The target is RNA polymerase subunit sigma-24 from Actinomycetes, or possibly one domain of it: MTPVPRQAGIVRDFKVALEAGDVEALVSLLDPGVTAIADGGGQVSTTLRPIEGAERGARSLLLLQDRLKDLTILERTINGQPGLIAQQDGVTVSVYAFEVAGDRITRIWAVRNPEKLRPWTTG

The starting binder is an antibody Fv, with heavy (H:) and light (L:) chains each numbered sequentially: VH: EVQLVQSGAEVKKPGASVKVSCKASGYTFTSYDIHWVRQAPGQGLEWIGGIYVKIGINFYRRKFQGRVTMTADTSTSTVYMELSSLRSEDTAVYYCARFEVAVGKLDYWGQGTLVTVSS VL: DVQVTQSPSSLSASVGDRVTITCRSSESLLDDLGDNLLSWYLHKPGKAPQLLIYEADKLESGVPDRFSGSGSGTDFTLTISSLQPEDFATYYCQQTLKQPLTFGQGTKVEIK

All structures, and every judgment of whether a substitution strengthens, weakens or preserves binding, are computed rather than measured.

The first variant carries H:Ala102Lys in CDR-H3, where the alanine makes a backbone hydrogen bond to target Arg49. With this substitution, the predicted hold on the target tightens, and the variant becomes the working design. The lysine keeps the hydrogen bond and adds no contact, while L:Asp31 stops packing against target Arg49. The contacts do not explain the gain, although longer-range attraction to nearby target Glu52 may contribute.

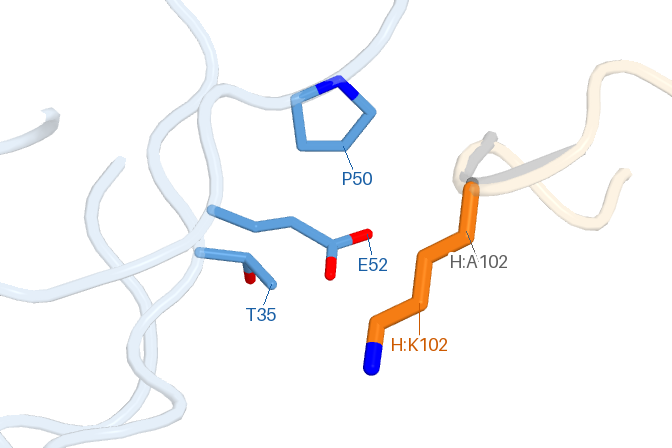
H:Ala102Lys, with the old side chain in gray, the new one in orange, and target Thr35, Pro50 and Glu52 in blue. The close-ups each come from a single predicted structure, whose polar contacts are dashed; a bond that most other predictions lack is treated as absent in the text.

In CDR-H2, H:Tyr52His replaces a ring that lies against target Ile37 and Trp109, both on strands. Versus the working design, this variant is predicted to be a far weaker binder, so tyrosine stays. The complex cannot be modelled with confidence, but the smaller, more polar histidine plausibly covers these two hydrophobic side chains poorly.

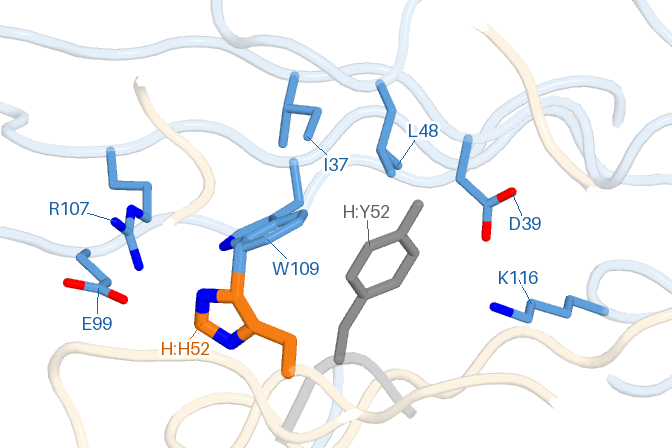
H:Tyr52His among target residues including Ile37, Asp39 and Trp109.

H:Lys102Leu exchanges the new lysine, with its backbone hydrogen bond to target Arg49, for a branched hydrocarbon. Should it be adopted, the target is expected to be held far more weakly, so lysine is retained. No reliable binding geometry emerges. Loss of charge alone is an unlikely cause, because alanine supports an interface here; leucine's nonpolar bulk may instead fit the site badly.

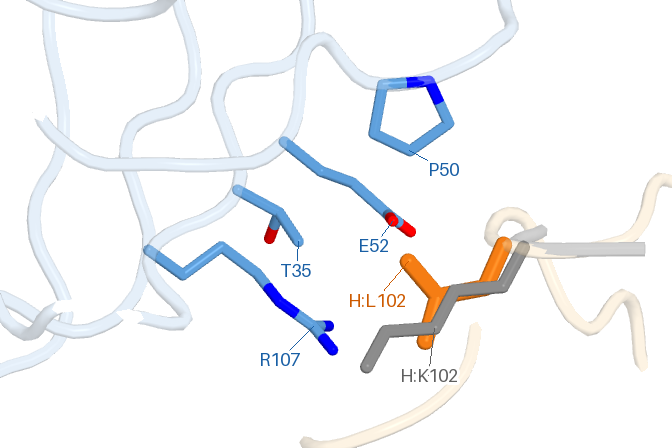
H:Lys102Leu near target Thr35, Pro50, Glu52 and Arg107.

L:Leu97Tyr alters a CDR-L3 residue that rests on Thr47 in a target loop and shares a backbone-to-backbone hydrogen bond with the adjacent Leu48. The substitution is computed to be roughly binding-neutral and is not carried forward. Tyrosine preserves both interactions, although L:Leu37 no longer packs against target Arg49. A main-chain bond needs no particular side chain, which may explain the tolerance.

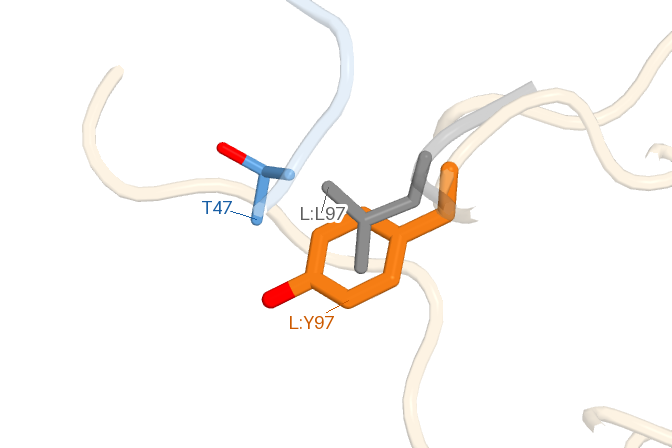
L:Leu97Tyr beside target Thr47.

H:Asn58Pro changes a CDR-H2 residue that only grazes target Lys116. With proline in place, the modelled hold on the target tightens, and the substitution joins H:Ala102Lys in the working design. Proline's contact with that target lysine is just as marginal, so direct interactions do not account for the result. Its ring restricts backbone rotation and might steady the segment that presents H:Ile55 and H:Ile57 to the target.

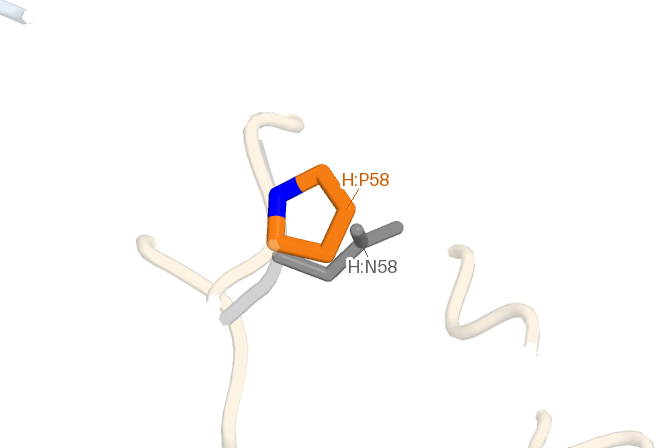
H:Asn58Pro, with no target residue close enough to be drawn.

H:Phe99Leu removes a CDR-H3 aromatic ring that touches target Leu48. Compared with the working design, the variant is predicted to bind about equally well, and phenylalanine remains. Leucine makes no lasting target contact, and H:Val101 loses its packing against target Ile37. These contacts appear to contribute little in this setting, a reminder that a residue can touch the target without being essential.

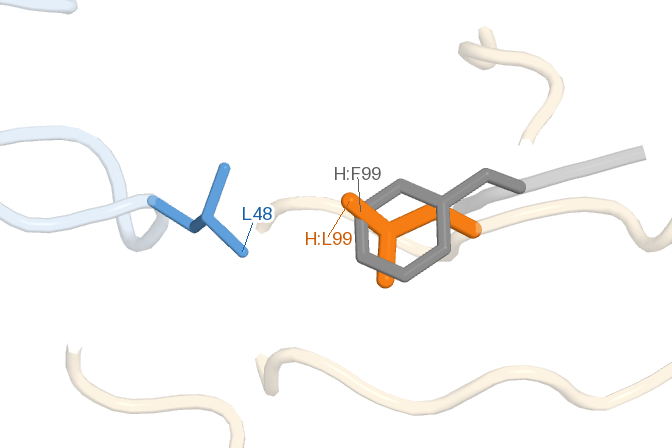
H:Phe99Leu beside target Leu48.

H:Ile55Thr falls in CDR-H2, where isoleucine nestles against Ala97 and Trp109 on the target's strands. Should threonine be adopted, the target is predicted to be held much more weakly, so the working design stands. The variant has no dependable modelled interface. Threonine keeps isoleucine's branch at the beta carbon but is shorter and bears a hydroxyl, so it probably gives up packing while bringing a polar group to a nonpolar patch.

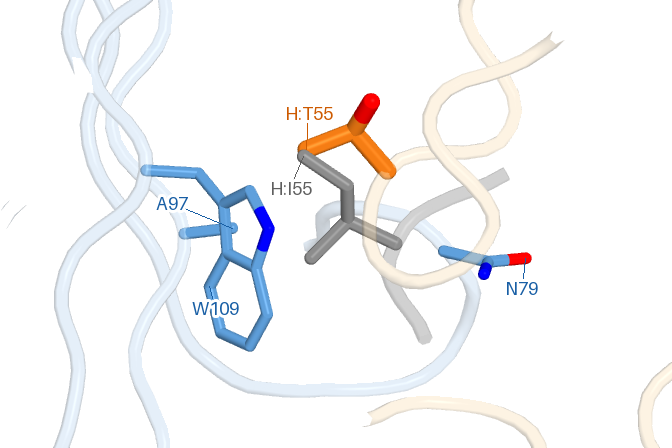
H:Ile55Thr with target Asn79, Ala97 and Trp109.

H:Ile55Tyr offers an aromatic ring in place of the same isoleucine against target Ala97 and Trp109. This substitution is a large predicted loss for binding and is set aside. The antibody's placement becomes uncertain, leaving no new contacts to interpret. A long, rigid ring may simply fail to fit the space that isoleucine occupies.

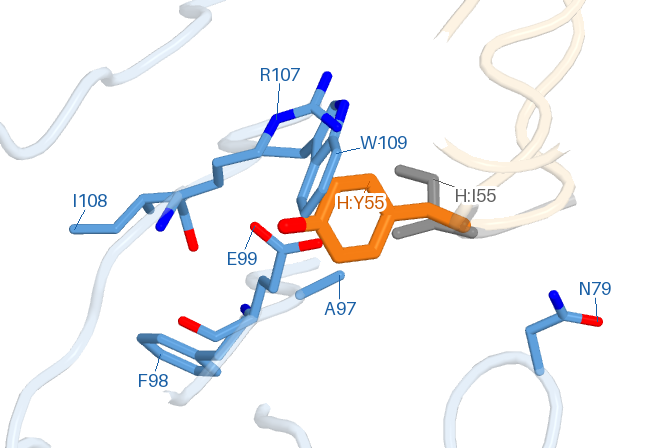
H:Ile55Tyr, laid onto the working design's pose, with target residues including Ala97, Glu99, Arg107 and Trp109.

H:Ile55Leu substitutes an isomer, preserving the size and hydrophobicity of the side chain that meets target Ala97 and Trp109. With leucine, the computed hold loosens sharply, and isoleucine is kept. Again no trustworthy complex emerges. Taken with the threonine and tyrosine results, this suggests that the site selects for exact shape, requiring beta branching and nonpolar length together.

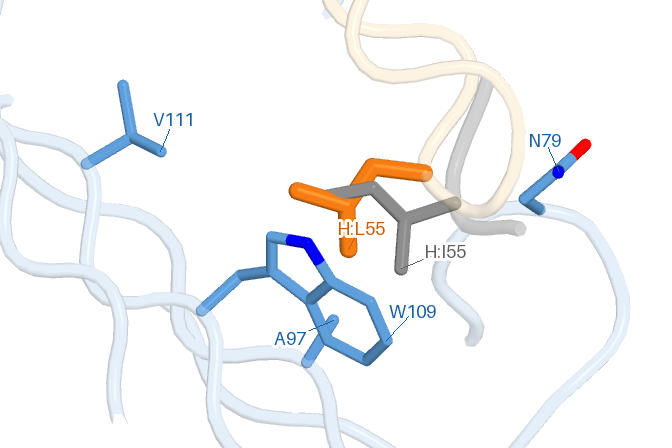
H:Ile55Leu with target Asn79, Ala97, Trp109 and Val111.

L:Leu97Tyr is now tried in the background containing H:Pro58, where the leucine still contacts target Thr47 and bonds to the backbone of target Leu48. Against the working design, the variant is expected to be about as good a binder, and leucine stays. Tyrosine again makes both interactions. Agreement across two backgrounds supports the inference that either side chain serves here.

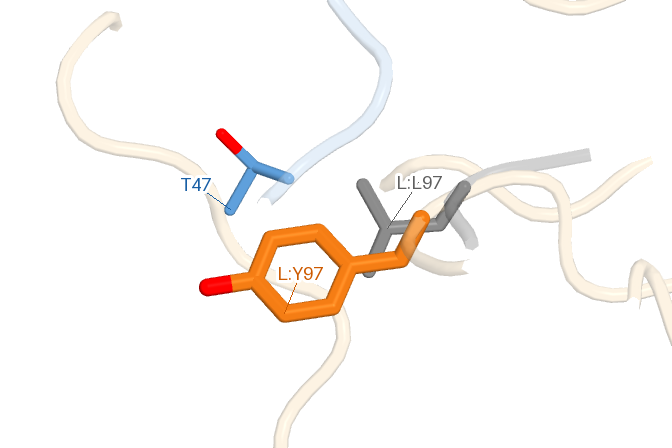
L:Leu97Tyr next to target Thr47.

H:Val101Trp enlarges a CDR-H3 residue that sits against target Ile37 and Pro50. Were it adopted, the target would be held more weakly according to the prediction, so valine is retained. Tryptophan keeps the contact with target Pro50 and reaches target Thr35 and Arg107, but gives up Ile37; L:Asp35 also ceases to pack against target Arg49. The large indole probably shifts the local fit in a way that its added reach does not repay.

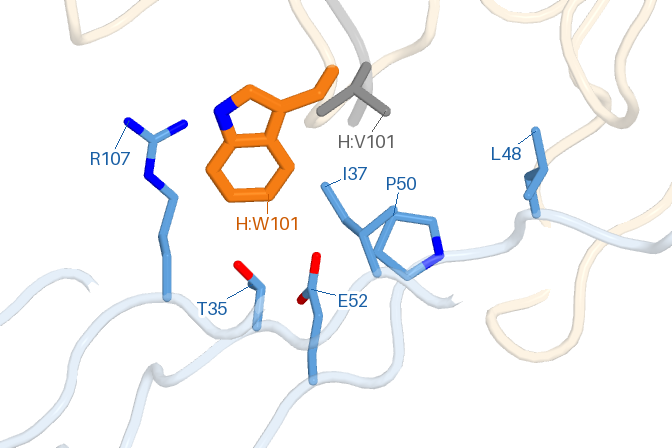
H:Val101Trp among target residues including Thr35, Ile37, Pro50 and Arg107.

H:Ile57Arg puts a positive charge in CDR-H2 where isoleucine leans on target Val111 and Trp120. The substitution is a severe computed loss for binding and is not kept. No bound arrangement can be assigned with confidence. Arginine likely disrupts a hydrophobic contact, and nearby target Lys116 and Arg118 may repel it.

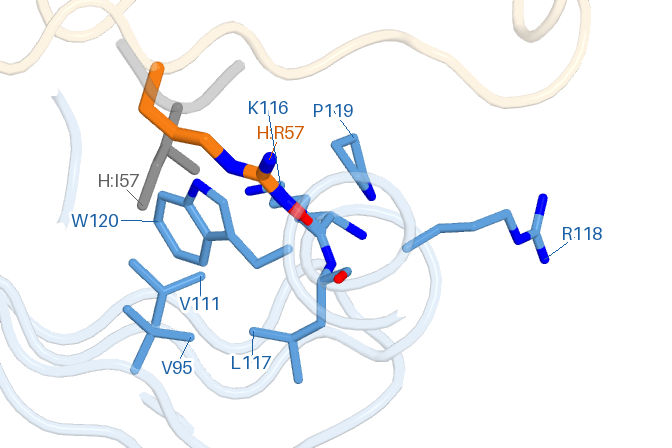
H:Ile57Arg among target residues including Val111, Lys116, Arg118 and Trp120.

H:Tyr52Arg returns to the tyrosine that covers target Ile37 and Trp109 and, in the current working design, also hydrogen-bonds to target Asp39. With arginine, the predicted hold becomes far looser, and the working design is unchanged. Arginine could in principle pair with the aspartate, but the model is too uncertain to show such a pairing. The loss of tyrosine's aromatic packing is a likely cause.

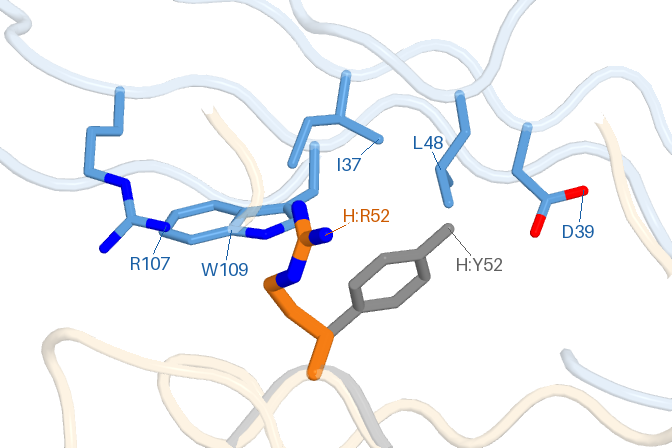
H:Tyr52Arg, laid onto the working design's pose, with target Ile37, Asp39, Leu48, Arg107 and Trp109.

H:Tyr52Lys places a flexible, amine-tipped chain where that tyrosine meets target Ile37, Asp39 and Trp109. Relative to the working design, this variant is computed to be much the weaker binder and is discarded. Its binding geometry is also unresolved. Histidine, arginine and lysine can all donate hydrogen bonds, so the site seems to need more than a donor, probably tyrosine's broad ring together with its well-placed hydroxyl.

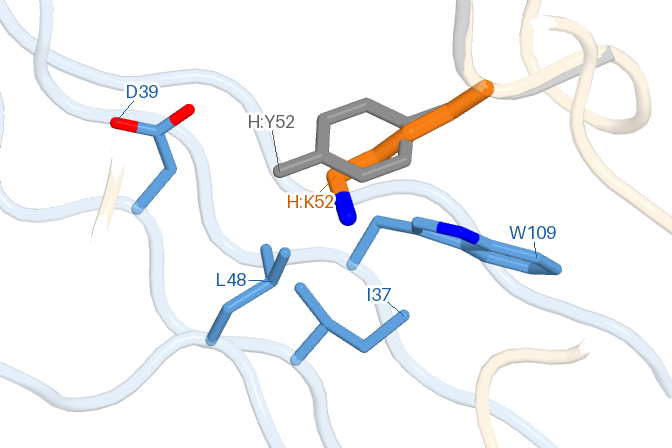
H:Tyr52Lys, laid onto the working design's pose, with target Ile37, Asp39, Leu48 and Trp109.

H:Gly104Val adds a side chain at a CDR-H3 position that has no persistent contact with the target. The substitution is a predicted gain for binding and enters the working design. Valine packs against target Leu48 and Arg49, in the loop that the light chain also engages. It probably fills space that glycine leaves empty, burying nonpolar surface on the leucine and along the arginine's hydrocarbon stem.

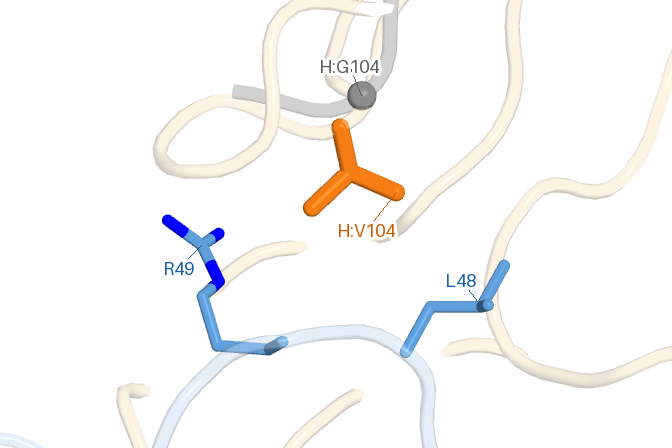
H:Gly104Val with target Leu48 and Arg49.

The best design of the series is H:Asn58Pro/H:Ala102Lys/H:Gly104Val, which is predicted to bind far better than the start: VH: EVQLVQSGAEVKKPGASVKVSCKASGYTFTSYDIHWVRQAPGQGLEWIGGIYVKIGIPFYRRKFQGRVTMTADTSTSTVYMELSSLRSEDTAVYYCARFEVKVVKLDYWGQGTLVTVSS VL: DVQVTQSPSSLSASVGDRVTITCRSSESLLDDLGDNLLSWYLHKPGKAPQLLIYEADKLESGVPDRFSGSGSGTDFTLTISSLQPEDFATYYCQQTLKQPLTFGQGTKVEIK

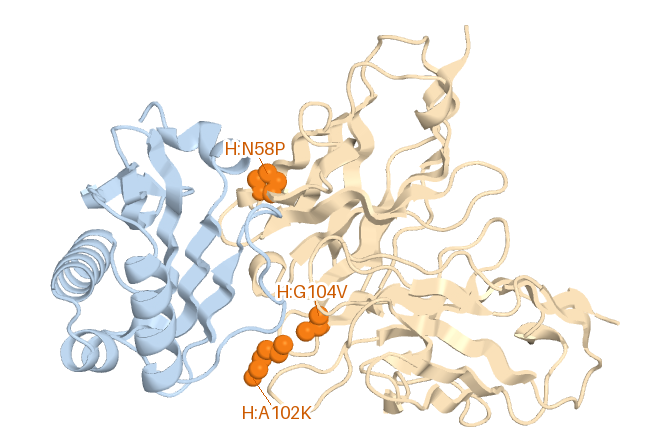
The whole final complex, with the target in pale blue, the binder in pale orange, and the side chains of H:Asn58Pro/H:Ala102Lys/H:Gly104Val as orange spheres.

The predictions favor a binder that meets the target's strands with closely fitted aromatic and aliphatic side chains from CDR-H2. H:Tyr52 covers target Ile37 and Trp109 and hydrogen-bonds to target Asp39, H:Ile55 fits against target Ala97 and Trp109, and H:Ile57 contacts target Val111 and the helical Trp120. H:Lys54 and, in CDR-H1, H:Thr30 add backbone hydrogen bonds to target Asn79 and Arg107, respectively, although neither is varied here.

Around the target loop from Thr47 to Pro50, the predictions favor compact hydrophobic residues, H:Val101 and H:Val104, with lysine at H:102. Target Arg49 forms salt bridges with L:Asp31, L:Asp35 and L:Glu55, and target Arg56 with L:Asp32, so acidic side chains appear to suit this region, though their importance is untested. Proline is preferred at H:58 despite scarcely reaching the target, while L:97 accepts leucine or tyrosine and H:99 accepts phenylalanine or leucine.

The changes to avoid, on these predictions, are histidine, arginine or lysine at H:52, arginine at H:57, the bulk of tryptophan at H:101, leucine at H:102, and departures from isoleucine's shape at H:55, even one as small as the change to leucine.